Target: SiaC family regulatory phosphoprotein domain-containing protein, from Bacteria: MVKLQDIRIDATSKTPAVSFTAGTGNLTFTGKSLPENASGFFEPLYKWASEYAKNPAESTNLKFNVDYFNTSSVIWMGKILKVLTKIKKSDHILFVHLYFDIEEYDSMGEEDVRESLSPFLDVTADATCSVGLRLYGIDEDGNTLKENIVLI
Starting binder: MSKFFKRYRMELFLLIMQYFLLSDKEDEMNEYAERFDNAKTEEEARKVLEEMRERVEELLEERKKERQ

Modelled complex:
């Protein structure tokens, strides 16, 4: 099996920075995701995640710190998440980190955050590894102002 | 840019993620995404999100029945 190379992609005005490090399991998207060709940008990342899942690090931290996105980007991000939930190691922990600005985070104040995210709890019950979900409300400088742990 | 109303982006993101955890049918989600991207008013965008939420709930209910 060929050793998996880490991915480092600089952000552009329309695509996020990407930092995928196989040895640590830190997989991060940062910035904006408005690609005109979403499949061209994301398919290599999806294939990378598929290979990574065959021999993952001790734990995985998948971080979506994206403040603007089109729906095609989110579809690809969901496909990457799905591949990672299929890591077949019962003691492996996949942490999913979702970052939203504080105003978006607080807009859920009229709705129970746990109730809005309860379907996430149900879908991860069939995962082959342990899955945790963390939500962060951040300020304009990226400082975490609020955090909610939704899953394990 | 889905051109919209920042406060719906959190829900949209979560619904799409949940959908793909429950289903492999990319074509169905592409149709929802296209409608959301083409929505001209906040009301139209909210309607799409409501339909997506209902679809995710259907898929979850199907899984609950299978687990019994």
């Amino acid at each position: 099996m060929v050793k998996l190379q880490d991915i480092r992609i600089d952000a552009t005005s329309k695509t996020p920075a990407v930092s995928f490090t196989a040895g640590t399991g830190n997989l991060t998207f940062t910035g904006k995701s408005l690609p005109e060709n979403a499949s061209g940008f994301f398919e290599p990342l999806y294939k990378w995640a598929s290979e990574y899942a065959k021999n993952p690090a001790e734990s995985t931290n998948l971080k979506f710190n994206v403040d603007y996105f089109n729906t095609s980007s989110v579809i690809w991000m969901g496909k990457i998440l799905k591949v990672l939930t299929k890591i077949k190691k019962s003691d492996h922990i996949l942490f999913v980190h979702l970052y939203f600005d504080i105003e978006e985070y607080d807009s859920m104040g009229e709705e129970d955050v746990r109730e809005s995210l309860s379907p996430f709890l149900d879908v991860t019950a069939d995962a082959t590894c342990s899955v945790g979900l963390r939500l962060y409300g951040i300020d304009e400088d990226g400082n975490t102002l609020k955090e909610n742990i939704v899953l394990i | 840019m889905s051109k919209f109303f920042k406060r719906y982006r959190m829900e949209l993101f979560l619904l799409i993620m949940q959908y793909f955890l429950l289903s492999d049918k990319e074509d169905e989600m592409n149709e929802y995404a296209e409608r959301f991207d083409n929505a001209k008013t906040e009301e139209e965008a909210r309607k799409v999100l409501e339909e997506m939420r209902e679809r995710v709930e259907e898929l979850l209910e199907e899984r609950k029945k299978e687990r019994q």

Every complex described here is a computed model, and every change in binding is a prediction, not a measurement.

## Trial 1: M17R/R63K

The mutations M17R/R63K, made in the starting design, are expected to weaken binding severely. M17 sits on the binder's helix 1, against the target's F64, M77, G78 and L81. R63, on helix 3, forms a salt bridge with the target's D126. With both changed, the model no longer places either side chain reliably, so there are no new contacts to read. A likely reason is that R17 brings a positive charge into a largely greasy patch, though R63K changes at the same time. The starting design remains the current lead.

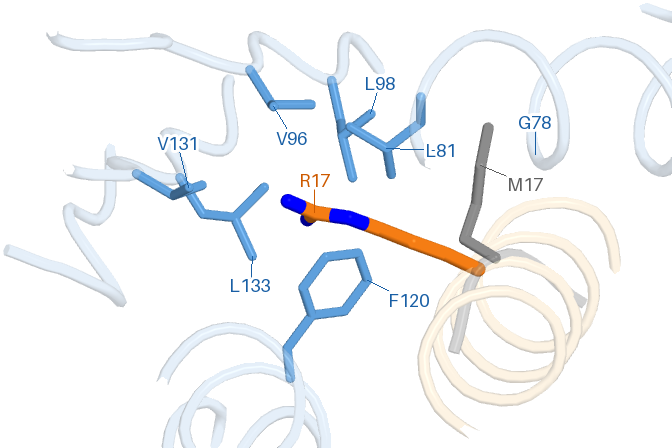
M17R on helix 1, old side chain gray and new one orange, laid onto the earlier design's pose beside the target's G78, L81, V96, L98, F120, V131 and L133 in blue. Each close-up shows one of several predicted models, with close polar atoms joined by dashes; some don't hold up in repeat predictions, and the text doesn't count them.

## Trial 2: Q18R/L22R

For Q18R/L22R, predicted affinity goes down. Both positions are on helix 1. Q18 packs against the target's P119 and F120, and R18 still does. L22 rests on V123; R22 keeps that contact, reaches P119 and adds a side-chain hydrogen bond to its backbone. Elsewhere, the binder's L60 lets go of P119. The pair gains contacts and still does worse, perhaps because charge is a poor match for a surface that offers mostly greasy side chains here. The starting design stays in the lead.

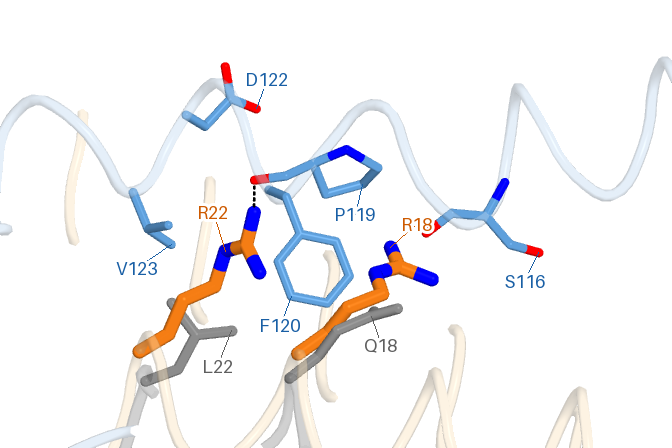
Q18R and L22R, with the target's S116, P119, F120, D122 and V123.

## Trial 3: M17F/L21A

Owing to M17F/L21A, the complex is predicted to weaken. F17 touches the same four target residues as M17 did: F64, M77, G78 and L81. L21, one helical turn further along helix 1, packs on L81, F120 and V123, while A21 keeps only V123. The binder's R9 picks up a side-chain hydrogen bond to the backbone of Y99. The smaller alanine probably leaves greasy surface uncovered, but the trial doesn't separate that from any cost of the phenylalanine. The current lead is unchanged.

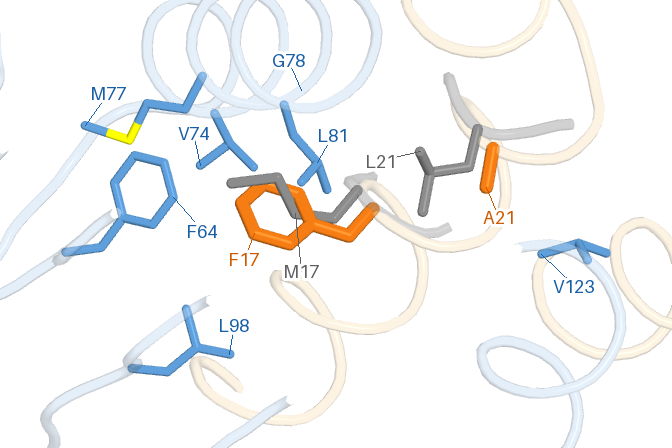
M17F and L21A, with the target's F64, V74, M77, G78, L81, L98 and V123.

## Trial 4: F13L/L60K

F13L/L60K is expected to weaken binding. F13, on helix 1, is surrounded by the target's F64, F69, V74, M77, L98 and F100. L13 holds on to V74, L98 and F100 only. On helix 3, L60 packs against P119 and D122, and K60 keeps just P119. The binder's M17 also loses G78. Leucine is smaller than phenylalanine and likely fills this pocket less well, though L60K may contribute too. The starting design is still the one to beat.

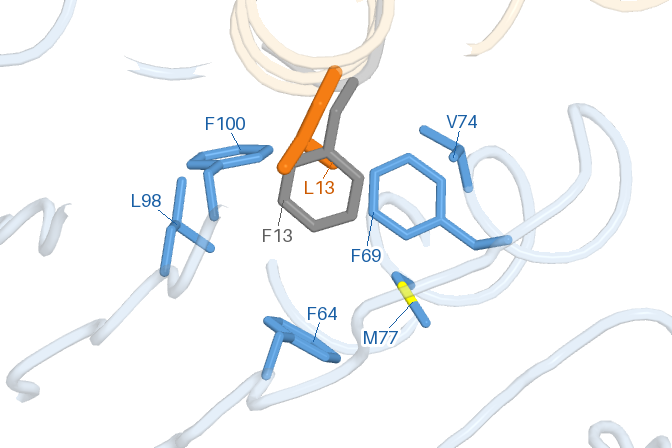
F13L, with the target's F64, F69, V74, M77, L98 and F100.

## Trial 5: M17Y/S23E

With M17Y/S23E, predicted affinity falls sharply. Y17 gives up F64, M77 and G78, keeps L81 and moves onto F120. S23, in the loop after helix 1, only grazes the target's K82, and E23 finds no lasting partner. Around them, the binder's F5 gains Y68, R9 gains a side-chain hydrogen bond to the backbone of Y99, and L60 gains V123; F13 loses V74, L21 loses L81 and D37 loses its packing on T71. The bulkier, more polar tyrosine seems ill suited to the space methionine fills. The lead doesn't change.

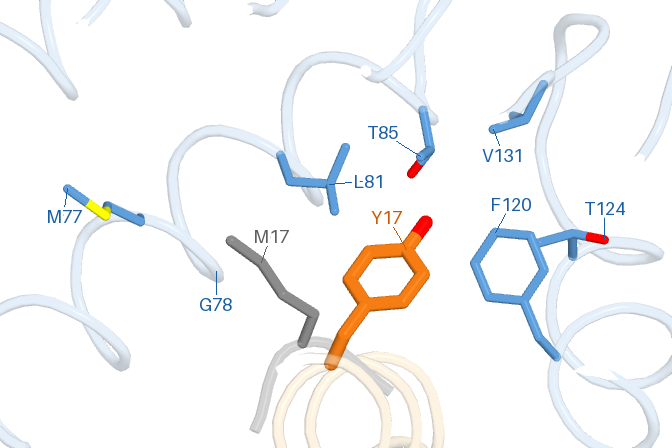
M17Y, with the target's M77, G78, L81, T85, F120, T124 and V131.

## Trial 6: I16F/R63W

Owing to I16F/R63W, the modelled complex weakens. I16, on helix 1, packs on V74 and I75, and F16 keeps only V74. W63 swaps the salt bridge with D126 for packing on D122 and V123. The binder's F20 loses its backbone hydrogen bond to K82 and D37 its packing on T71, while F5 gains Y68 and R9 a side-chain hydrogen bond to the backbone of Y99. Losing the charge pair with D126 may matter, but I16F could equally be responsible. The starting design carries on.

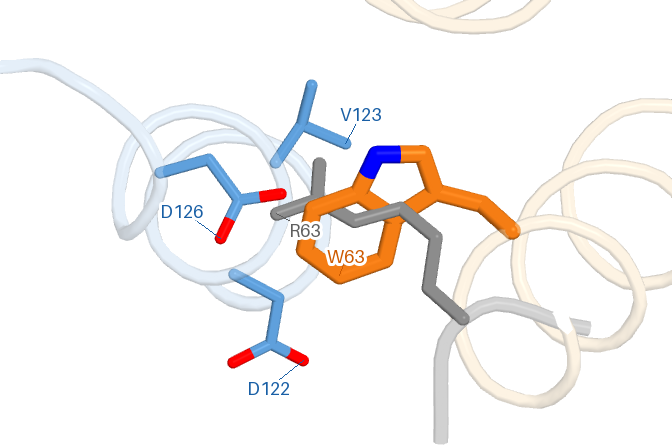
R63W, with the target's D122, V123 and D126.

## Trial 7: F20W/E26R

F20W/E26R is expected to weaken binding. F20, near the end of helix 1, packs on I75, G78 and K79 and makes a backbone hydrogen bond to K82. W20 retains G78 and K79 but loses I75 and that hydrogen bond. E26, on helix 2, packs on I75 and forms a salt bridge with K79, whereas R26 sets a positive charge close to the same lysine. That repulsion is a plausible cause, with F20W a possible second one. Nearby, I16 gains T71 and D37 loses it. The current lead holds.

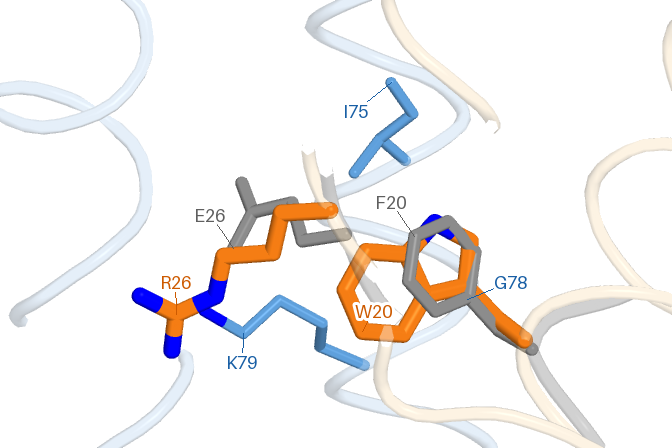
F20W and E26R, with the target's I75, G78 and K79.

## Trial 8: F13N/N30G

For F13N/N30G, predicted affinity is down. Of the six target residues around F13, N13 keeps only F69. N30, on helix 2, merely brushes I75, and G30 brushes T71 and I75. The neighbours shift: M10 gains V113, M17 trades M77 for V96 and L133, M1 loses L34 and R9 loses F69. A small polar side chain is probably a poor filling for a pocket lined with greasy ones, although N30G isn't tested alone. The starting design stays in place.

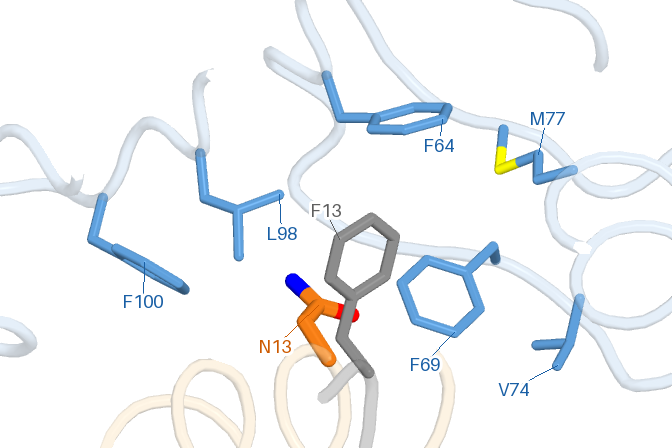
F13N, with the target's F64, F69, V74, M77, L98 and F100.

## Trial 9: L14Y/R63Q

Owing to L14Y/R63Q, the complex is predicted to weaken. L14, on helix 1, packs on L117, and Y14 adds L98. Q63 replaces the salt bridge to D126 with a hydrogen bond and still packs against it. Since both positions stay engaged, the contacts don't really account for the drop, nor do they show which mutation causes it. The lead is as before.

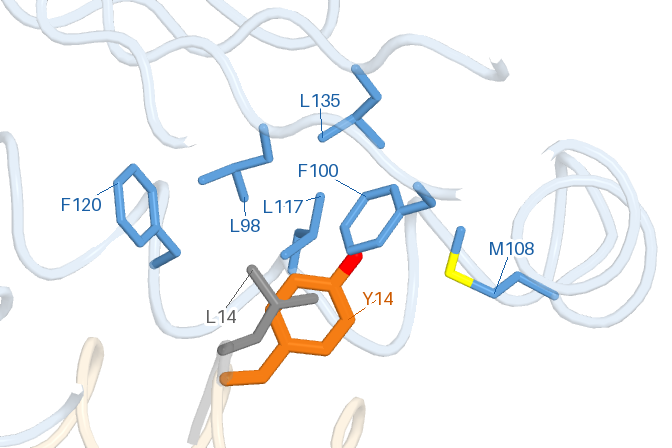
L14Y, with the target's L98, F100, M108, L117, F120 and L135.

## Trial 10: L22Y/A33S

L22Y/A33S is expected to weaken binding. Y22 loses V123 and only skims D122. On helix 2, A33 packs on T71, and S33 keeps that contact and adds a hydrogen bond to T71. Elsewhere, I16 gains T71, D37 loses it, and L60 loses P119. The larger, more polar tyrosine seems not to fit against V123 as leucine does, and the extra hydrogen bond at position 33 doesn't make up the difference. The starting design remains the current lead.

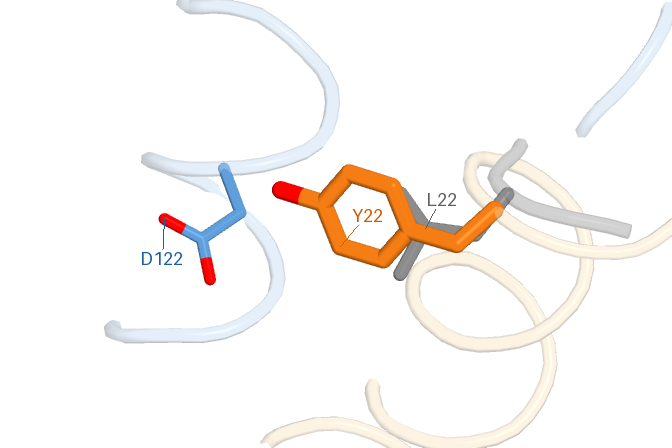
L22Y, the old binder laid onto the new pose, with the target's D122.

## Trial 11: M17E/K64L

With M17E/K64L, predicted affinity goes down. E17 keeps L81 and makes a side-chain hydrogen bond to the backbone of G78, but loses F64 and M77. K64, on helix 3, barely meets D122, and L64 has no lasting contact at all. The binder's Q18 also drops P119. A negative charge is probably costly beside F64 and M77, and one hydrogen bond appears not to repay it. There is no new lead.

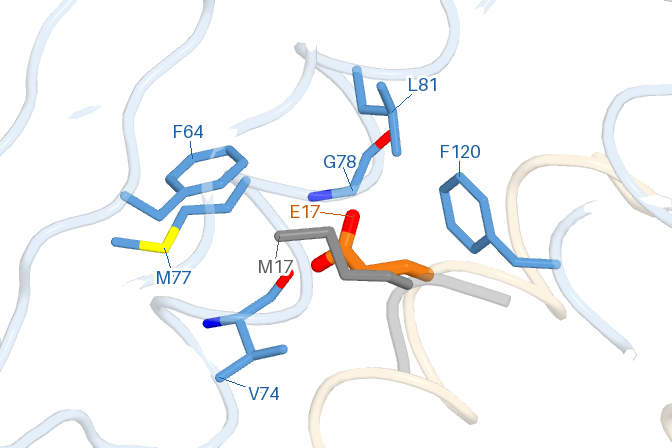
M17E, with the target's F64, V74, M77, G78, L81 and F120.

## Trial 12: F13M/R63Y

Owing to F13M/R63Y, the complex is predicted to stay about as strong as before. M13 keeps F64, F69, V74, L98 and F100, losing only M77. Y63 gives up the salt bridge but packs on V123 and D126 and hydrogen-bonds to D126. The binder's M17 exchanges M77 and G78 for L98. Methionine is long and greasy enough, it seems, to stand in for phenylalanine here. With no gain predicted, the starting design is kept.

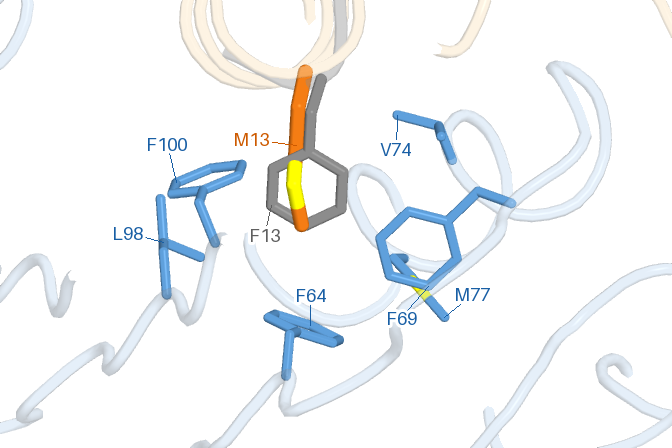
F13M, with the target's F64, F69, V74, M77, L98 and F100.

## Trial 13: L21G/D37T

L21G/D37T is expected to weaken binding severely. L21 packs on L81, F120 and V123, while G21 just grazes K82, F120 and V123. D37, on helix 2, packs on T71 and hydrogen-bonds to it, and T37 hardly meets it. Glycine has no side chain to cover the greasy surface, which likely explains part of the loss, but the share due to D37T is unknown. The current lead stands.

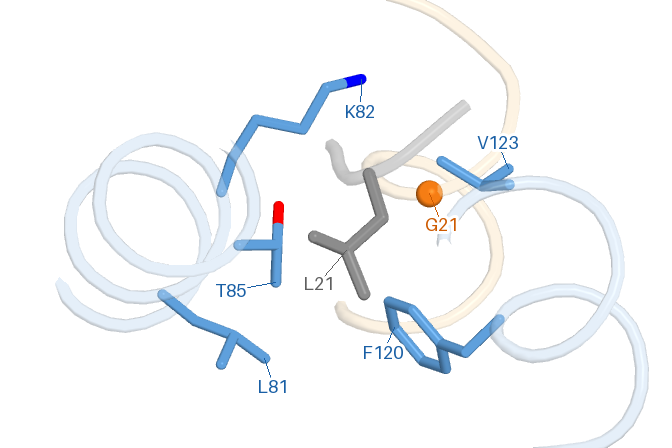
L21G, with the target's L81, K82, T85, F120 and V123.

## Trial 14: Q18L/D24G

For Q18L/D24G, predicted affinity is flat. L18 keeps P119 and F120 and adds V123. D24, in the loop after helix 1, forms a salt bridge with K82 that G24 cannot make, and the binder's F20 loses K79. The greasy gain and the lost charge pair may offset each other, though neither is tested alone. The starting design is carried forward again.

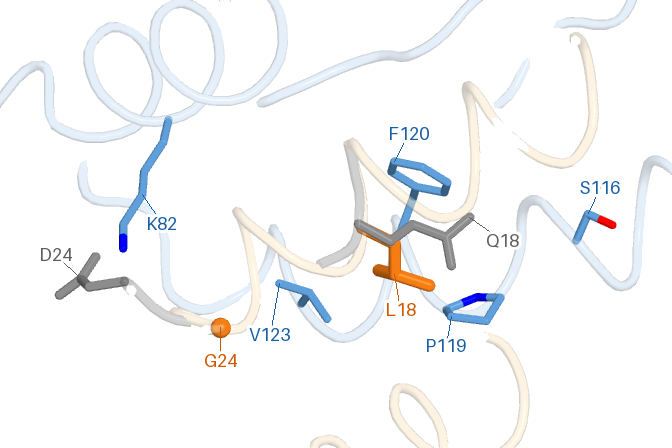
Q18L and D24G, with the target's K82, S116, P119, F120 and V123.

## Trial 15: R7E/R9K

Owing to R7E/R9K, the complex is predicted to strengthen greatly. Both residues are on helix 1. Position 7 has no lasting target contact before or after. R9 packs on F69; K9 keeps that, packs on D67, hydrogen-bonds to its backbone and forms a salt bridge with E104. The binder's R67 gains A125, L22 trades V123 for P119, and L60 loses P119. The new charge pair with E104 is a reasonable explanation, but R7E could also contribute. The design carrying R7E/R9K becomes the current lead.

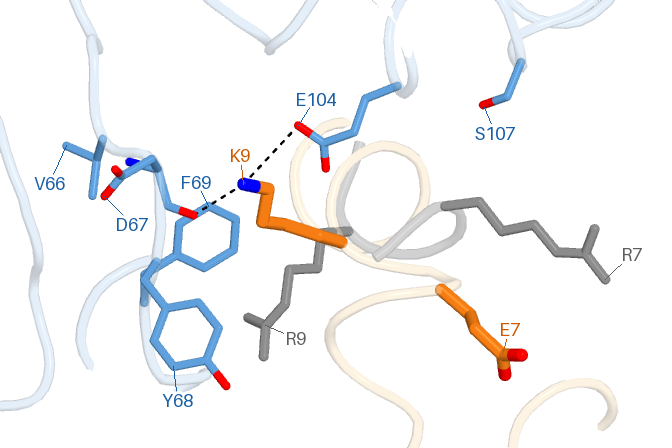
R9K and R7E, with the target's V66, D67, Y68, F69, E104 and S107.

## Trial 16: F5Y/K64F

F5Y/K64F, added to the new lead, is expected to weaken binding. F5, on helix 1, packs on Y68 and F69. Y5 loses Y68 but gains a side-chain hydrogen bond to the backbone of F69. F64 has no lasting contact. K9 loses its packing on D67, L21 its backbone hydrogen bond to K82, and L22 moves from P119 to V123. These scattered losses may outweigh the one new hydrogen bond. The R7E/R9K design is retained.

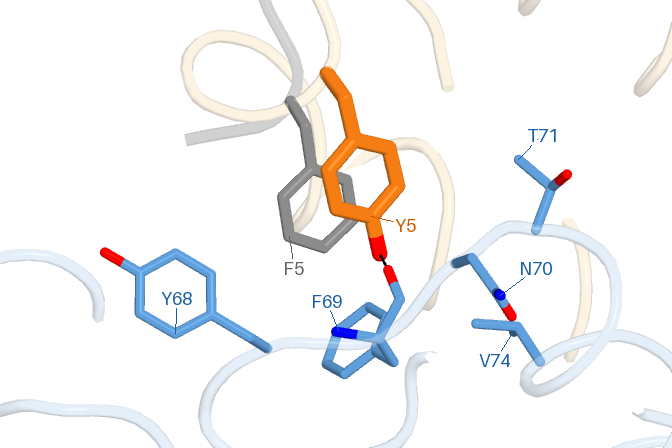
F5Y, with the target's Y68, F69, N70, T71 and V74.

## Trial 17: A33P/R53D

With A33P/R53D, predicted affinity drops sharply. P33 keeps T71 and adds I75. R53, on helix 3, has no lasting target contact, but D53 puts a negative charge close to the target's E115. K9 also loses its packing on D67. Repulsion between the two acids is one likely cause, and the proline may add its own cost. The R7E/R9K design is still the current lead.

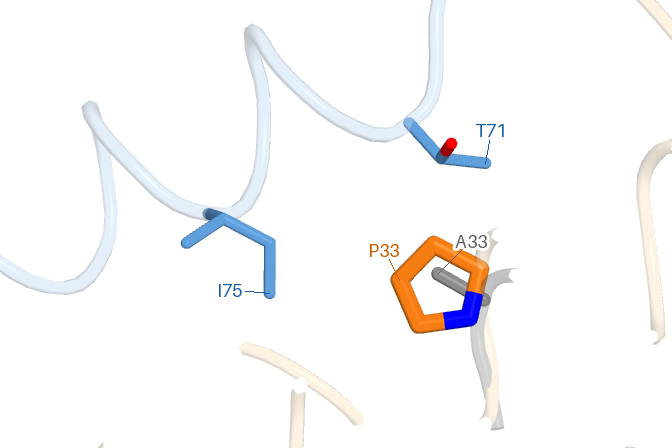
A33P, with the target's T71 and I75.

## Trial 18: K6R/E28P

Owing to K6R/E28P, the complex is predicted to strengthen. Position 6, on helix 1, and position 28, on helix 2, have no lasting target contact before or after. The other recorded changes are losses: K9 from D67, F20's backbone hydrogen bond to K82, and R67 from A125. The contacts therefore don't explain the gain, and neither mutation can be credited alone. This design becomes the current lead.

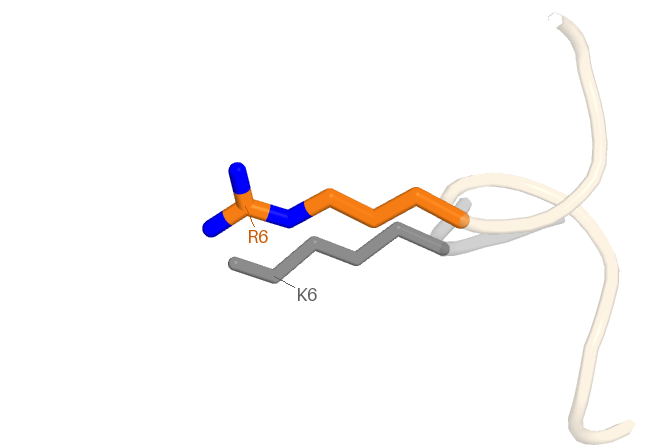
K6R on helix 1, with no target residue close enough to be drawn.

## The final design

The best design overall carries K6R/R7E/R9K/E28P and is predicted to bind far better than the start: MSKFFREYKMELFLLIMQYFLLSDKEDPMNEYAERFDNAKTEEEARKVLEEMRERVEELLEERKKERQ

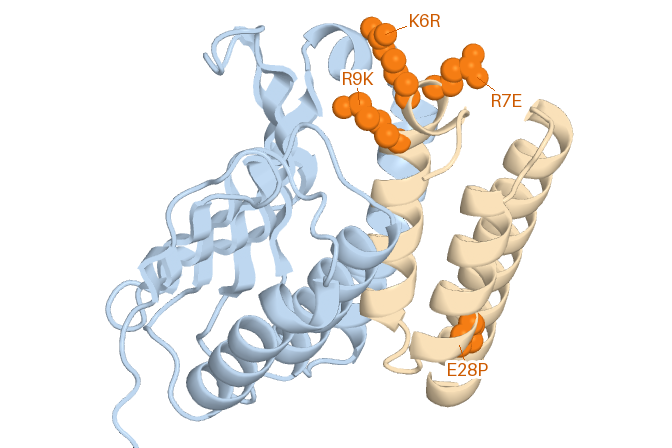
The whole final complex, target in pale blue and binder in pale orange, with the side chains that differ from the start as orange spheres.

## What this target wants from a binder

The predictions favor a greasy face on helix 1. Position 13 needs a large greasy side chain: phenylalanine or methionine serves, while leucine and asparagine appear in weaker designs. Position 17 is best left as methionine, since arginine, glutamate, tyrosine and phenylalanine all come with losses, the last alongside L21A. Leucine is favored at 21 over alanine or glycine, and at 22 over arginine or tyrosine. Position 18 is more forgiving, as leucine there comes out level.

Around that face, charges should oppose the target's. Lysine at 9 can pair with E104, and glutamate at 26 suits K79. Arginine at 63 pairs with D122 and D126 in the final model, though tyrosine there, together with F13M, costs nothing. What to avoid is charge in the greasy patch, a positive charge beside K79 or a negative one beside E115. Since every trial changes two residues, these lessons remain provisional, and the benefit of K6R/E28P remains unexplained.